# Substitutions in a minibinder against 3-deoxy-manno-octulosonate cytidylyltransferase

The target is 3-deoxy-manno-octulosonate cytidylyltransferase from Hyphomicrobiales.

Target sequence: MPSLVLIPARLGSTRLPGKPLADIAGAPMIVHVLRRALESGVGPVAVAADSPEIVAAVEREGGTAILTRHDHASGSDRIYEALEKIDPDRLYDRIVNVQGDLPTVDPSIIRQAVELLDDPEVDLGTLGAVIRRPSEITDPNVVKLVGTGEGLRRRALYFTRATAPWGEGELIHHIGLYVWRRAALARFVRLPPSTLEKRERLEQLRALEAGMRIDAALVDDVPLGVDTEHDLERARDILKARPL

Starting binder sequence: SLANFFYHVGMDMVKVALKEGKITKKTAKKARKFVRKLMRKNPKASRKKYRKIAKKTRRFIEKLIAQN

Modelled complex:
């Protein structure tokens, strides 16, 4: 089943002013994310932009962008506005949210996330990776996915910034890439922030607290997220080595 | 480009109808030809116009399904 990929992007960033437009190997960061999403082959891709500057940059490079309200509280709200603007006839039931700061994301993990929704019981698909670095275990910026299941698939039971679960076993680093059942996304954006969502500062907890089923695919590596100048330079080194 | 986006949208409609067994492979070829024709006529159109083209494509496929 084909999917619709939406990449939320906002111009404002405290750590990296103009972050989506930061140059990486001759193209804006958001264009690299767009290209990676197109390479996944899961469906058409558009950028949901908060500003005309992002729209213009995407269009200059041959991509598709949709201008959305500047003042959305989250990427989920932004992609929902874009969804209603570009697919009002509801041709797509699977909506992929790829963050705009993942310029080196492996297209294969986008495909793996989409496949989770082949199970009609799943409302929301996401990703995780087994933690191998000891520093991640206690790092509150590394979100732990607490899940049940075997092999490379988990049903998520909780997400936390704490070290969890307790005891011997693997810990899973949550990767904030999502594939929404359309109806679940529509419901999600209408719900107010939930109790545990506010406490943990983890938006996906609203979905769990609303009784939505979240499954995750386990992938080998966490994609590089660009938030700092150091991250940006790392992304430049990686993409310089990929001439296409 | 917006044109490329909506080209894929049209082709996805055909792919779904074929995969669900609602149209034959021969009929799918006809539907894809319809998509290509409409998109070639409209290489630089507004989002609103491309959405209308997508609706025309859906109706065309529905007609093909009804013709069994």
């Amino acid at each position: 089943m084909p999917s619709l990929v939406l990449i939320p992007a906002r111009l404002g960033s405290t750590r990296l002013p103009g972050k989506p437009l930061a140059d990486i190997a001759g193209a804006p960061m958001i264009v690299h994310v767009l290209r990676r999403a197109l390479e996944s082959g899961v469906g058409p891709v558009a950028v949901a932009a908060d500003s005309p500057e992002i729209v213009a940059a995407v269009e200059r490079e041959g991509g598709t962008a949709i201008l959305t309200r500047h003042d959305h509280a989250s990427g989920s709200d932004r992609i929902y506005e874009a969804l209603e603007k570009i697919d009002p006839d509801r041709l797509y039931d699977r909506i992929v949210n790829v963050q705009g700061d993942l310029p080196t994301v492996d297209p294969s993990i986008i495909r793996q996330a989409v496949e989770l929704l082949d199970d009609p019981e799943v409302d929301l698909g996401t990703l995780g990776a087994v933690i191998r670095r000891p520093s991640e275990i206690t790092d509150p910026n590394v979100v732990k996915l607490v899940g049940t299941g075997e092999g490379l698939r988990r049903r998520a039971l909780y997400f936390t910034r704490a070290t969890a679960p307790w005891g011997e076993g693997e810990l899973i680093h949550h990767i904030g890439l999502y594939v929404w059942r359309r109806a679940a996304l529509a419901r999600f954006v209408r719900l107010p922030p939930s109790t545990l969502e506010k406490r943990e500062r983890l938006e996906q907890l609203r979905a769990l607290e609303a009784g939505m089923r979240i499954d995750a695919a386990l992938v080998d590596d966490v994609p590089l997220g660009v938030d700092t100048e150091h991250d940006l330079e790392r992304a430049r080194d990686i993409l310089k080595a990929r001439p296409l | 480009s917006l044109a490329n986006f909506f080209y894929h949208v049209g082709m996805d409609m055909v792919k779904v109808a074929l995969k669900e067994g609602k149209i034959t492979k021969k009929t799918a070829k006809k539907a894809r030809k319809f998509v290509r024709k409409l998109m070639r006529k409209n290489p630089k159109a507004s989002r609103k116009k491309y959405r209308k083209i997508a609706k025309k494509t859906r109706r065309f496929i529905e007609k093909l399904i009804a013709q069994n």

All structures and binding outcomes here are computer predictions, not measurements.

Candidate 1. What does F5P, in the binder's first helix, do to the starting design? Prediction: Computed binding goes down sharply. Binder Phe5 lies against the target's strand residues Leu4, Val45, Ala46 and Thr64, as well as Pro44 and Ile86, whereas the proline variant has no reliable bound arrangement. Proline cannot cover that largely nonpolar surface, and its missing backbone NH may also disturb the helix.

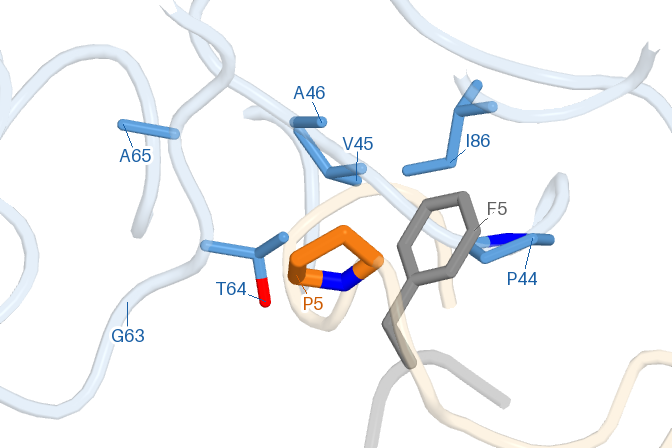
F5P is overlaid on the earlier design's pose, with the old side chain gray, the new one orange and target residues, including Pro44, Val45, Ala46 and Thr64, blue. Dashes in these pictures mark polar contacts in a single prediction; some don't hold up in repeat predictions, and the text doesn't count them.

Candidate 2. How does methionine fare at the same position, as F5M? Prediction: The substitution is computed to be strongly unfavorable. The broad contact that binder Phe5 makes across the target's strands gives way to an uncertain placement. Methionine is hydrophobic and comfortable in a helix, so the patch probably needs the width and rigidity of a ring as well.

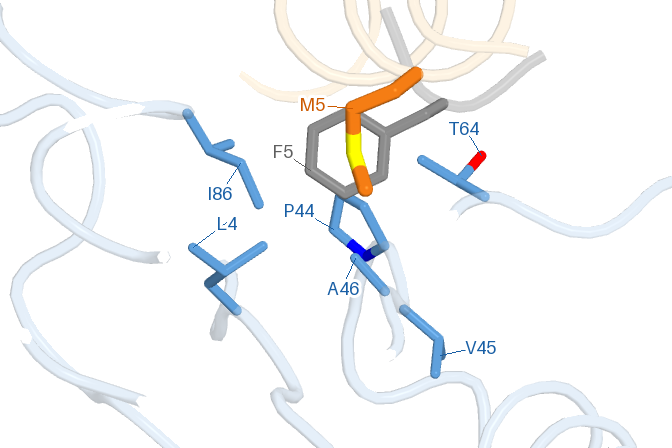
F5M is shown with target Leu4, Pro44, Val45, Ala46, Thr64 and Ile86.

Candidate 3. What happens when D12F replaces an acid in the first helix with an aromatic ring? Prediction: Predicted affinity decreases greatly. Binder Asp12 rests against the target's loop residues Pro2 and Tyr92 and hydrogen bonds to the tyrosine. With phenylalanine, no convincing complex forms in the model. The ring cannot supply that bond and may be too bulky for the space.

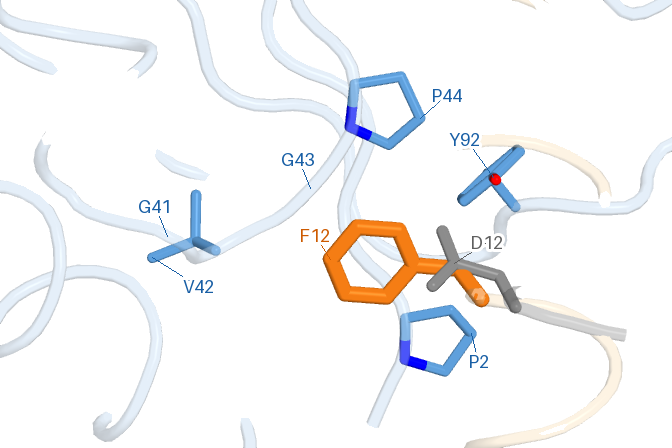
D12F appears among target residues including Pro2, Pro44 and Tyr92.

Candidate 4. What is the effect of R47V, in the binder's third helix? Prediction: It is predicted to be tolerated, and the starting design remains the running best. Binder Arg47 leans on Ile86 in a target helix, while valine only grazes target Lys85 and Ile86. Arginine's charge therefore seems dispensable, and the short valine appears to add little of its own.

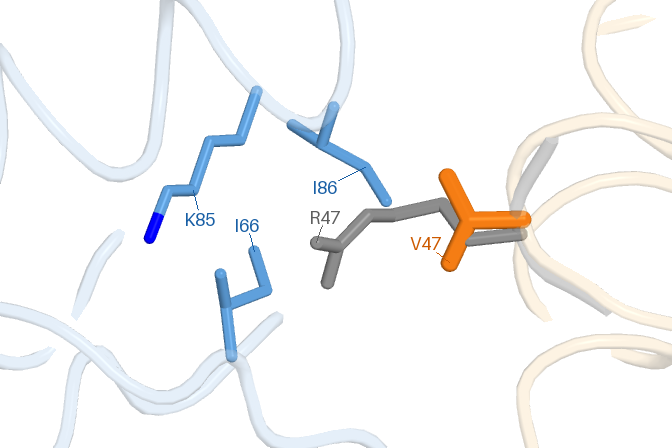
R47V is shown beside target Ile66, Lys85 and Ile86.

Candidate 5. How does D12E, which keeps the charge and adds one methylene, compare? Prediction: The predicted effect is strongly negative. Binder Asp12 fits against target Pro2 and Tyr92, but the glutamate variant cannot be placed with confidence. Charge alone is apparently insufficient, and the hydrogen bond to Tyr92 may depend on a carboxylate held close to the binder's backbone.

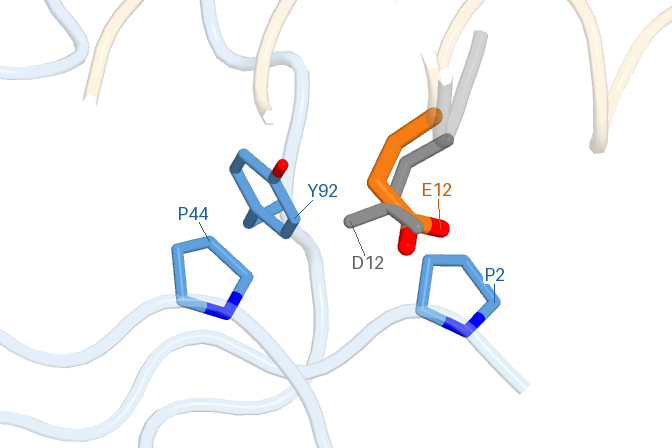
D12E is drawn with target Pro2, Pro44 and Tyr92.

Candidate 6. What follows from R59K, an exchange of basic residues in the third helix? Prediction: Computed binding is essentially unchanged, and the substitution is not kept. Neither arginine nor lysine at binder position 59 stays in contact with the target. Both are positively charged and suit a helix, so the exchange probably alters little that the target encounters.

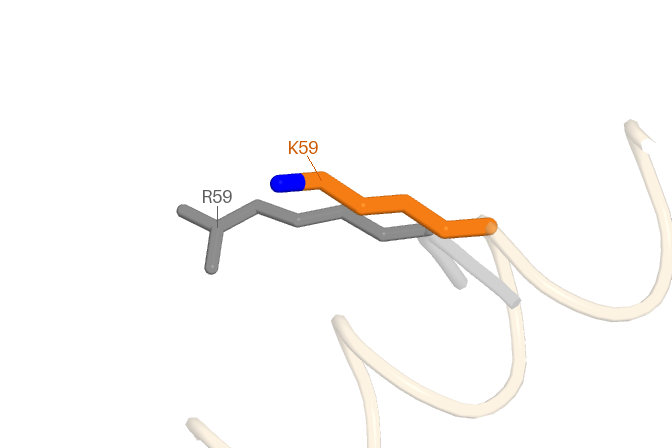
R59K is shown with no target residue near enough to draw.

Candidate 7. What does K55Y do, one turn earlier in that helix? Prediction: The predicted effect is neutral, so lysine stays. Binder Lys55 just brushes the target's loop residue Asp89, and tyrosine makes no lasting contact. Elsewhere, binder Arg51 gains a hydrogen bond to the backbone of target Lys85, while the backbone of binder Leu2 loses one to target Thr64. These shifts may roughly cancel.

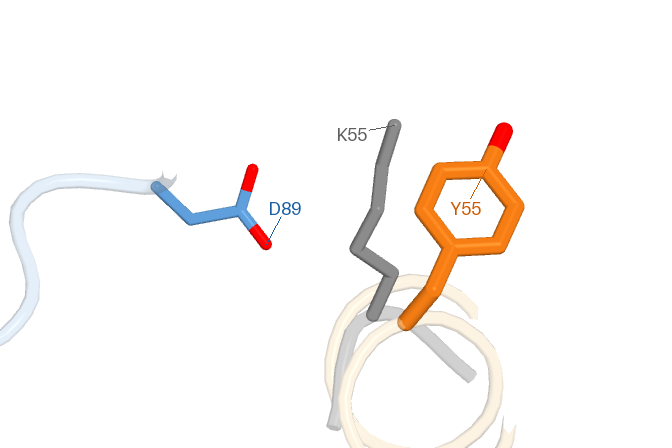
K55Y appears next to target Asp89.

Candidate 8. How does the design respond to F6I, in the first helix? Prediction: This substitution is predicted to be severely damaging. Binder Phe6 presses against target Ile86, and with isoleucine the model finds no dependable binding position. Isoleucine is also nonpolar, but it is shorter and branches near the backbone, so it likely fails to span the same gap.

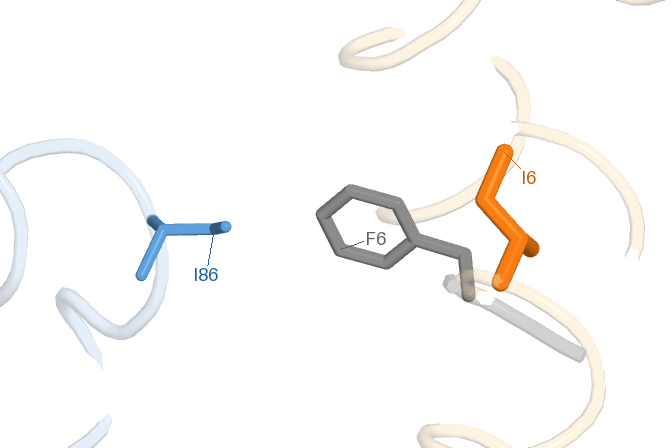
F6I is shown with target Ile86.

Candidate 9. What comes of placing leucine in the third helix with R47L? Prediction: Predicted affinity increases, and this candidate becomes the running best. Where binder Arg47 meets target Ile86, Leu47 lies against the strand residue Ile66. Binder His8 also gains contact with target Gly43, and binder Arg51 hydrogen bonds to the backbone of target Lys85, though binder Leu2 loses its backbone bond to target Thr64. Leucine reaches farther than valine, which may let it use this nonpolar surface more fully.

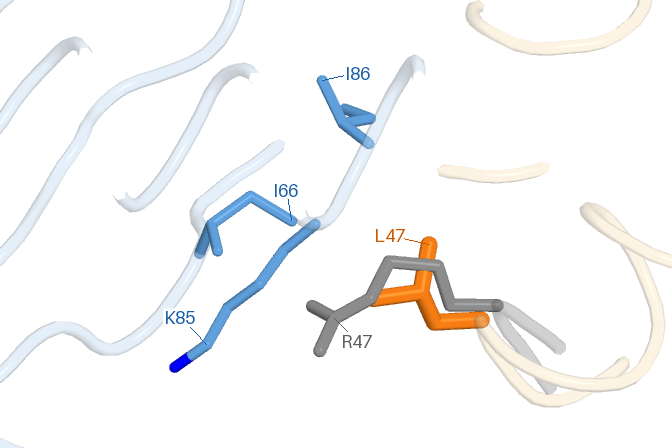
R47L is drawn alongside target Ile66, Lys85 and Ile86.

Candidate 10. With Leu47 in place, what is the effect of D12I? Prediction: Computed binding goes down steeply. Binder Asp12 has both packing and a hydrogen bond at target Tyr92, while the isoleucine variant has no trustworthy fit to the target. Taken with phenylalanine and glutamate, this suggests that the site needs a side chain that is both short and able to accept a hydrogen bond.

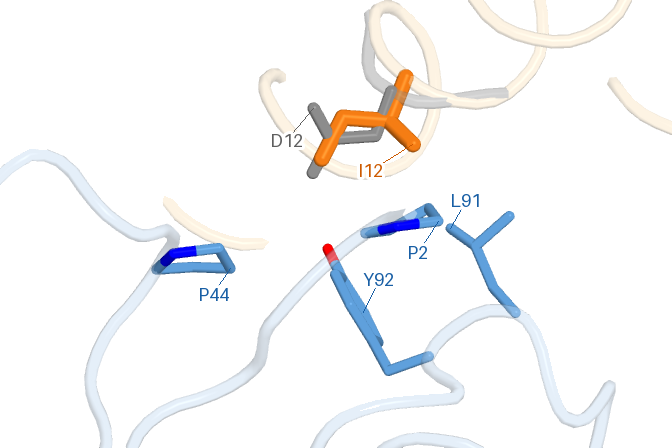
D12I appears with target Pro2, Pro44, Leu91 and Tyr92.

Candidate 11. How does F6I fare in the design that carries Leu47? Prediction: It is computed to be unfavorable and is not kept. This time a complex can be modelled, and binder Ile6 lacks the contact that Phe6 makes with target Ile86. Binder Tyr50 now lies against Ile86 and hydrogen bonds to its backbone. However, binder His8 leaves target Gly43 and Pro44, and binder Arg51 leaves target Pro88, suggesting that Phe6 helps seat both helices.

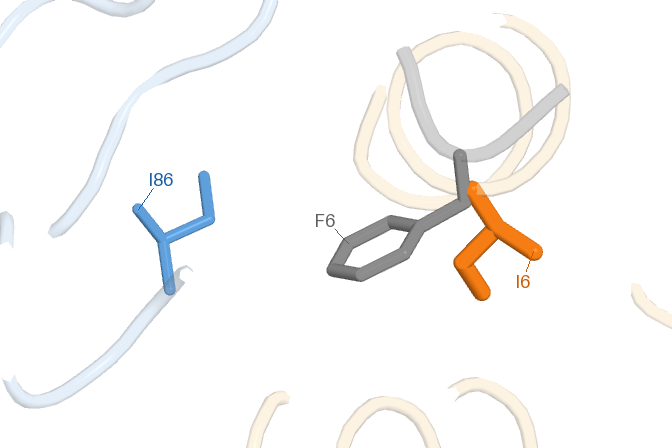
F6I is pictured beside target Ile86.

Candidate 12. What happens with R51W, in the third helix? Prediction: Predicted affinity decreases. Binder Arg51 touches target Pro88 and donates a hydrogen bond to the backbone of Lys85, near the end of a target helix. Tryptophan keeps only the Pro88 contact, and binder His8 also loses touch with target Gly43. A flexible, positively charged donor probably suits the exposed carbonyl at this helix end better than a rigid ring does.

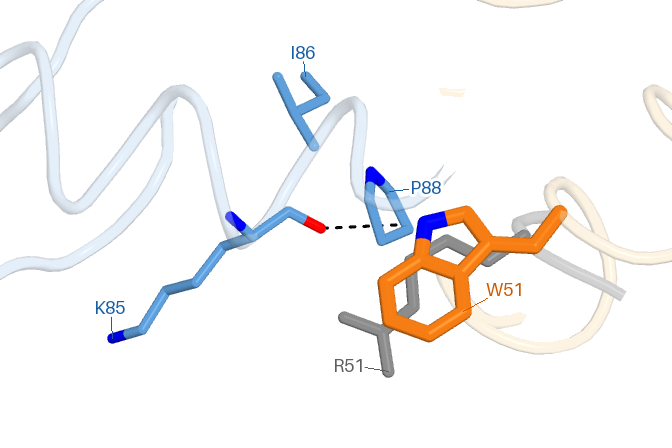
R51W is shown with target Lys85, Ile86 and Pro88.

Candidate 13. What does S1Y do at the binder's N-terminus? Prediction: The substitution is predicted to be tolerated, without a gain, so serine stays. Binder Ser1 uses its backbone to hydrogen bond with target Gly62 and Thr64. Tyrosine keeps those bonds, adds a backbone bond with target Gly63 and rests on Gly62. The extra contacts bring no computed benefit, perhaps because this position works mainly through its backbone.

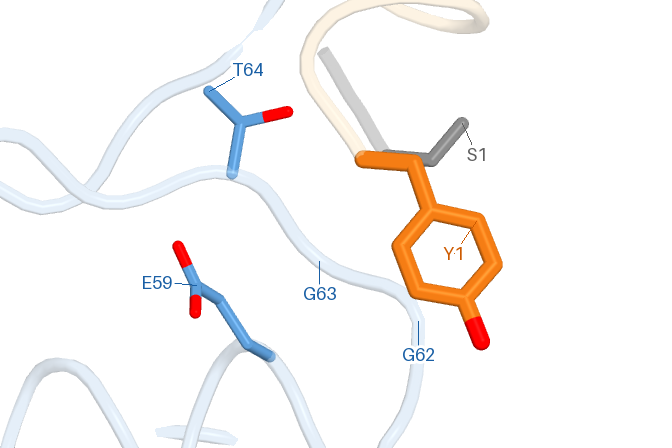
S1Y is drawn near target Glu59, Gly62, Gly63 and Thr64.

Candidate 14. How does H8Q, in the first helix, compare with the running best? Prediction: The predicted effect is positive, and Gln8 is carried forward with Leu47. Binder His8 sits against the target's loop residues Gly43 and Pro44, whereas glutamine touches only Pro44. The contacts do not explain the gain. Glutamine's greater preference for helices is one possible contributor.

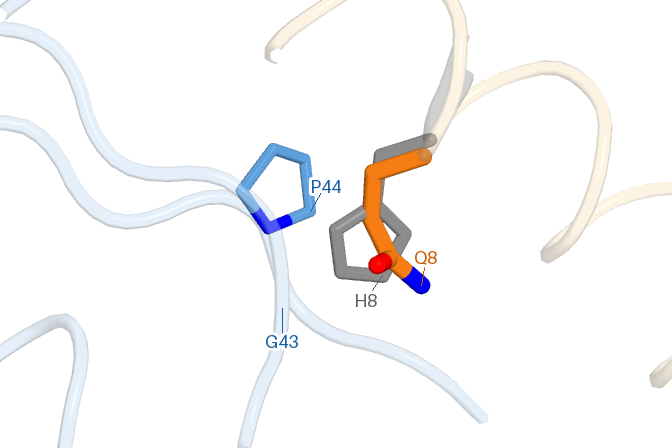
H8Q appears beside target Gly43 and Pro44.

Candidate 15. What results from introducing a positive charge with F5K? Prediction: It is predicted to be highly damaging. Binder Phe5 still covers the target patch around Leu4, Val45 and Ala46, and the lysine variant finds no credible place on the target. Burying a charge there is likely costly. Since proline and methionine also fare badly, loss of the ring is the simplest shared explanation.

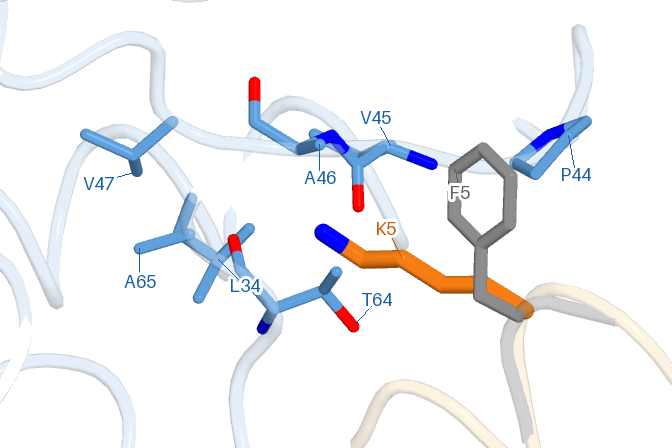
F5K is overlaid on the earlier design's pose, near target residues including Pro44, Val45, Ala46 and Thr64.

Candidate 16. What is the effect of putting a larger ring at position 8 with Q8Y? Prediction: Computed binding goes down, so glutamine stays. Tyrosine keeps the contact of binder Gln8 with target Pro44 and extends to Leu38. Binder Val9 also reaches Pro44, and binder Arg51 trades its bond to the target's Lys85 backbone for a salt bridge with Asp89. Meanwhile, binder Asp12 loses its packing against target Pro2 and Tyr92, so the bulky ring may gain contacts at the expense of more valuable ones.

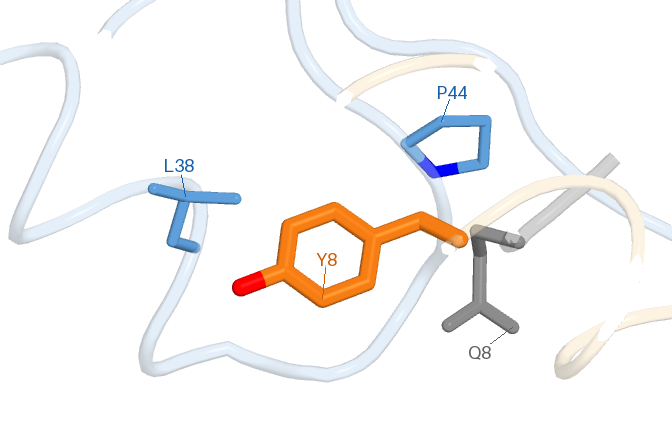
Q8Y is shown with target Leu38 and Pro44.

Candidate 17. What does K55R, which preserves the charge in the third helix, do? Prediction: It is computed to be favorable, and Arg55 joins the running best. Binder Lys55 lies against target Asp89 at this stage, and arginine adds a salt bridge to that contact. Binder Glu20 also meets target Met1, while binder Arg58 loses its hydrogen bond to the Asp89 backbone. Arginine's reach and broad guanidinium group probably engage the carboxylate better than lysine or tyrosine can.

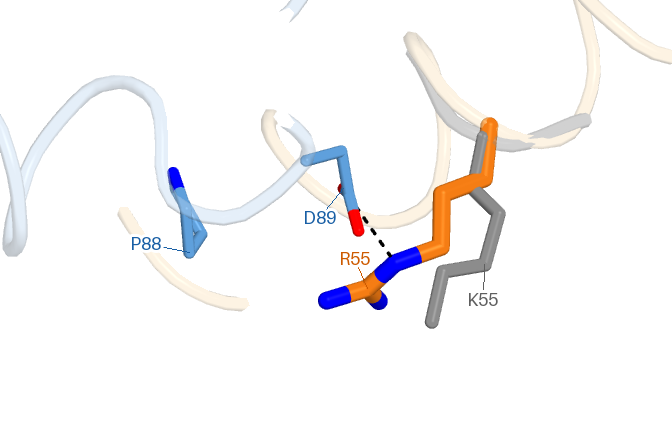
K55R is drawn next to target Pro88 and Asp89.

Candidate 18. How does the design respond to V9E, in the first helix? Prediction: Predicted affinity decreases by a large margin. Binder Val9 nestles against target Tyr92. Glutamate keeps that contact and also touches target Leu91, but it brings a negative charge close to target Asp87. Repulsion between the acids, together with the cost of shielding a carboxylate from water, likely outweighs the added packing.

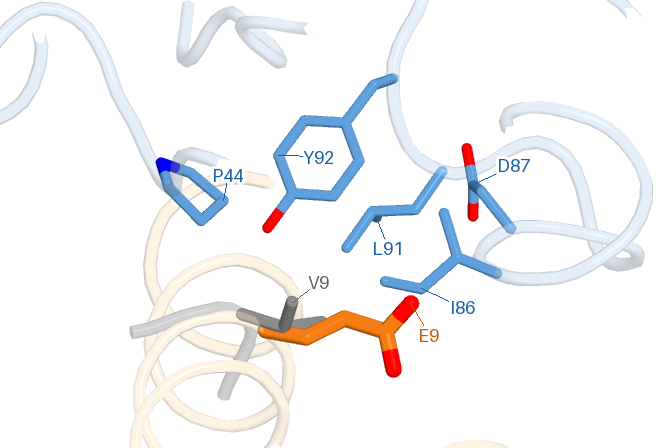
V9E appears with target Pro44, Ile86, Asp87, Leu91 and Tyr92.

The best design overall is candidate 17, which combines H8Q, R47L and K55R. Its predicted binding is far better than that of the starting design, and its interface is modelled with confidence.

Final binder sequence: SLANFFYQVGMDMVKVALKEGKITKKTAKKARKFVRKLMRKNPKASLKKYRKIARKTRRFIEKLIAQN

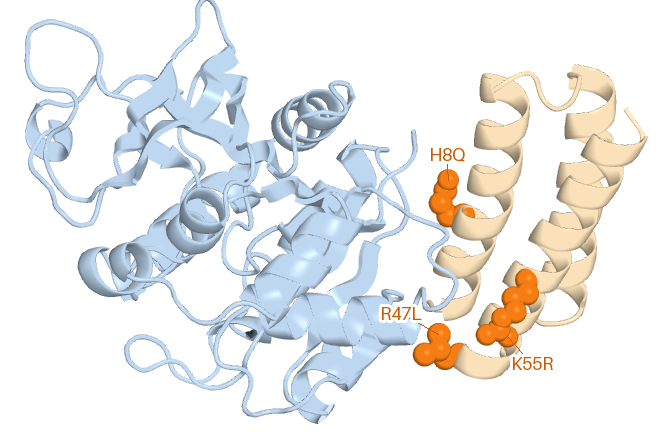
The whole final complex is shown with the target pale blue, the binder pale orange and the side chains that differ from the start as orange spheres.

What does this target want from a binder? In the first helix, the predictions favor aromatic rings at positions 5 and 6. Binder Phe5 spreads over target Leu4, Pro44, Val45, Ala46, Thr64 and Ile86, while binder Phe6 also meets Ile86. They favor a small nonpolar residue at binder position 9 and a short hydrogen bond acceptor at position 12, with Val9 and Asp12 both facing target Tyr92. At binder position 8, beside target Pro44, glutamine is preferred over either ring tried. Binder Met13, Val16 and Glu20 extend the interface over target Leu91, Pro2 and Met1, though their importance is untested.

In the third helix, the predictions favor nonpolar Leu47, which lies against target Ile86 in the final model. They also favor arginines at binder positions 51 and 55, the first bonding to the backbone of target Lys85 and the second pairing with target Asp89. Binder positions 1 and 59 each tolerate the one alternative tried.

The predictions weigh against removing either phenylalanine ring, enlarging Asp12 even with its charge intact, placing an acid near target Asp87, and putting tyrosine at position 8 or tryptophan at position 51.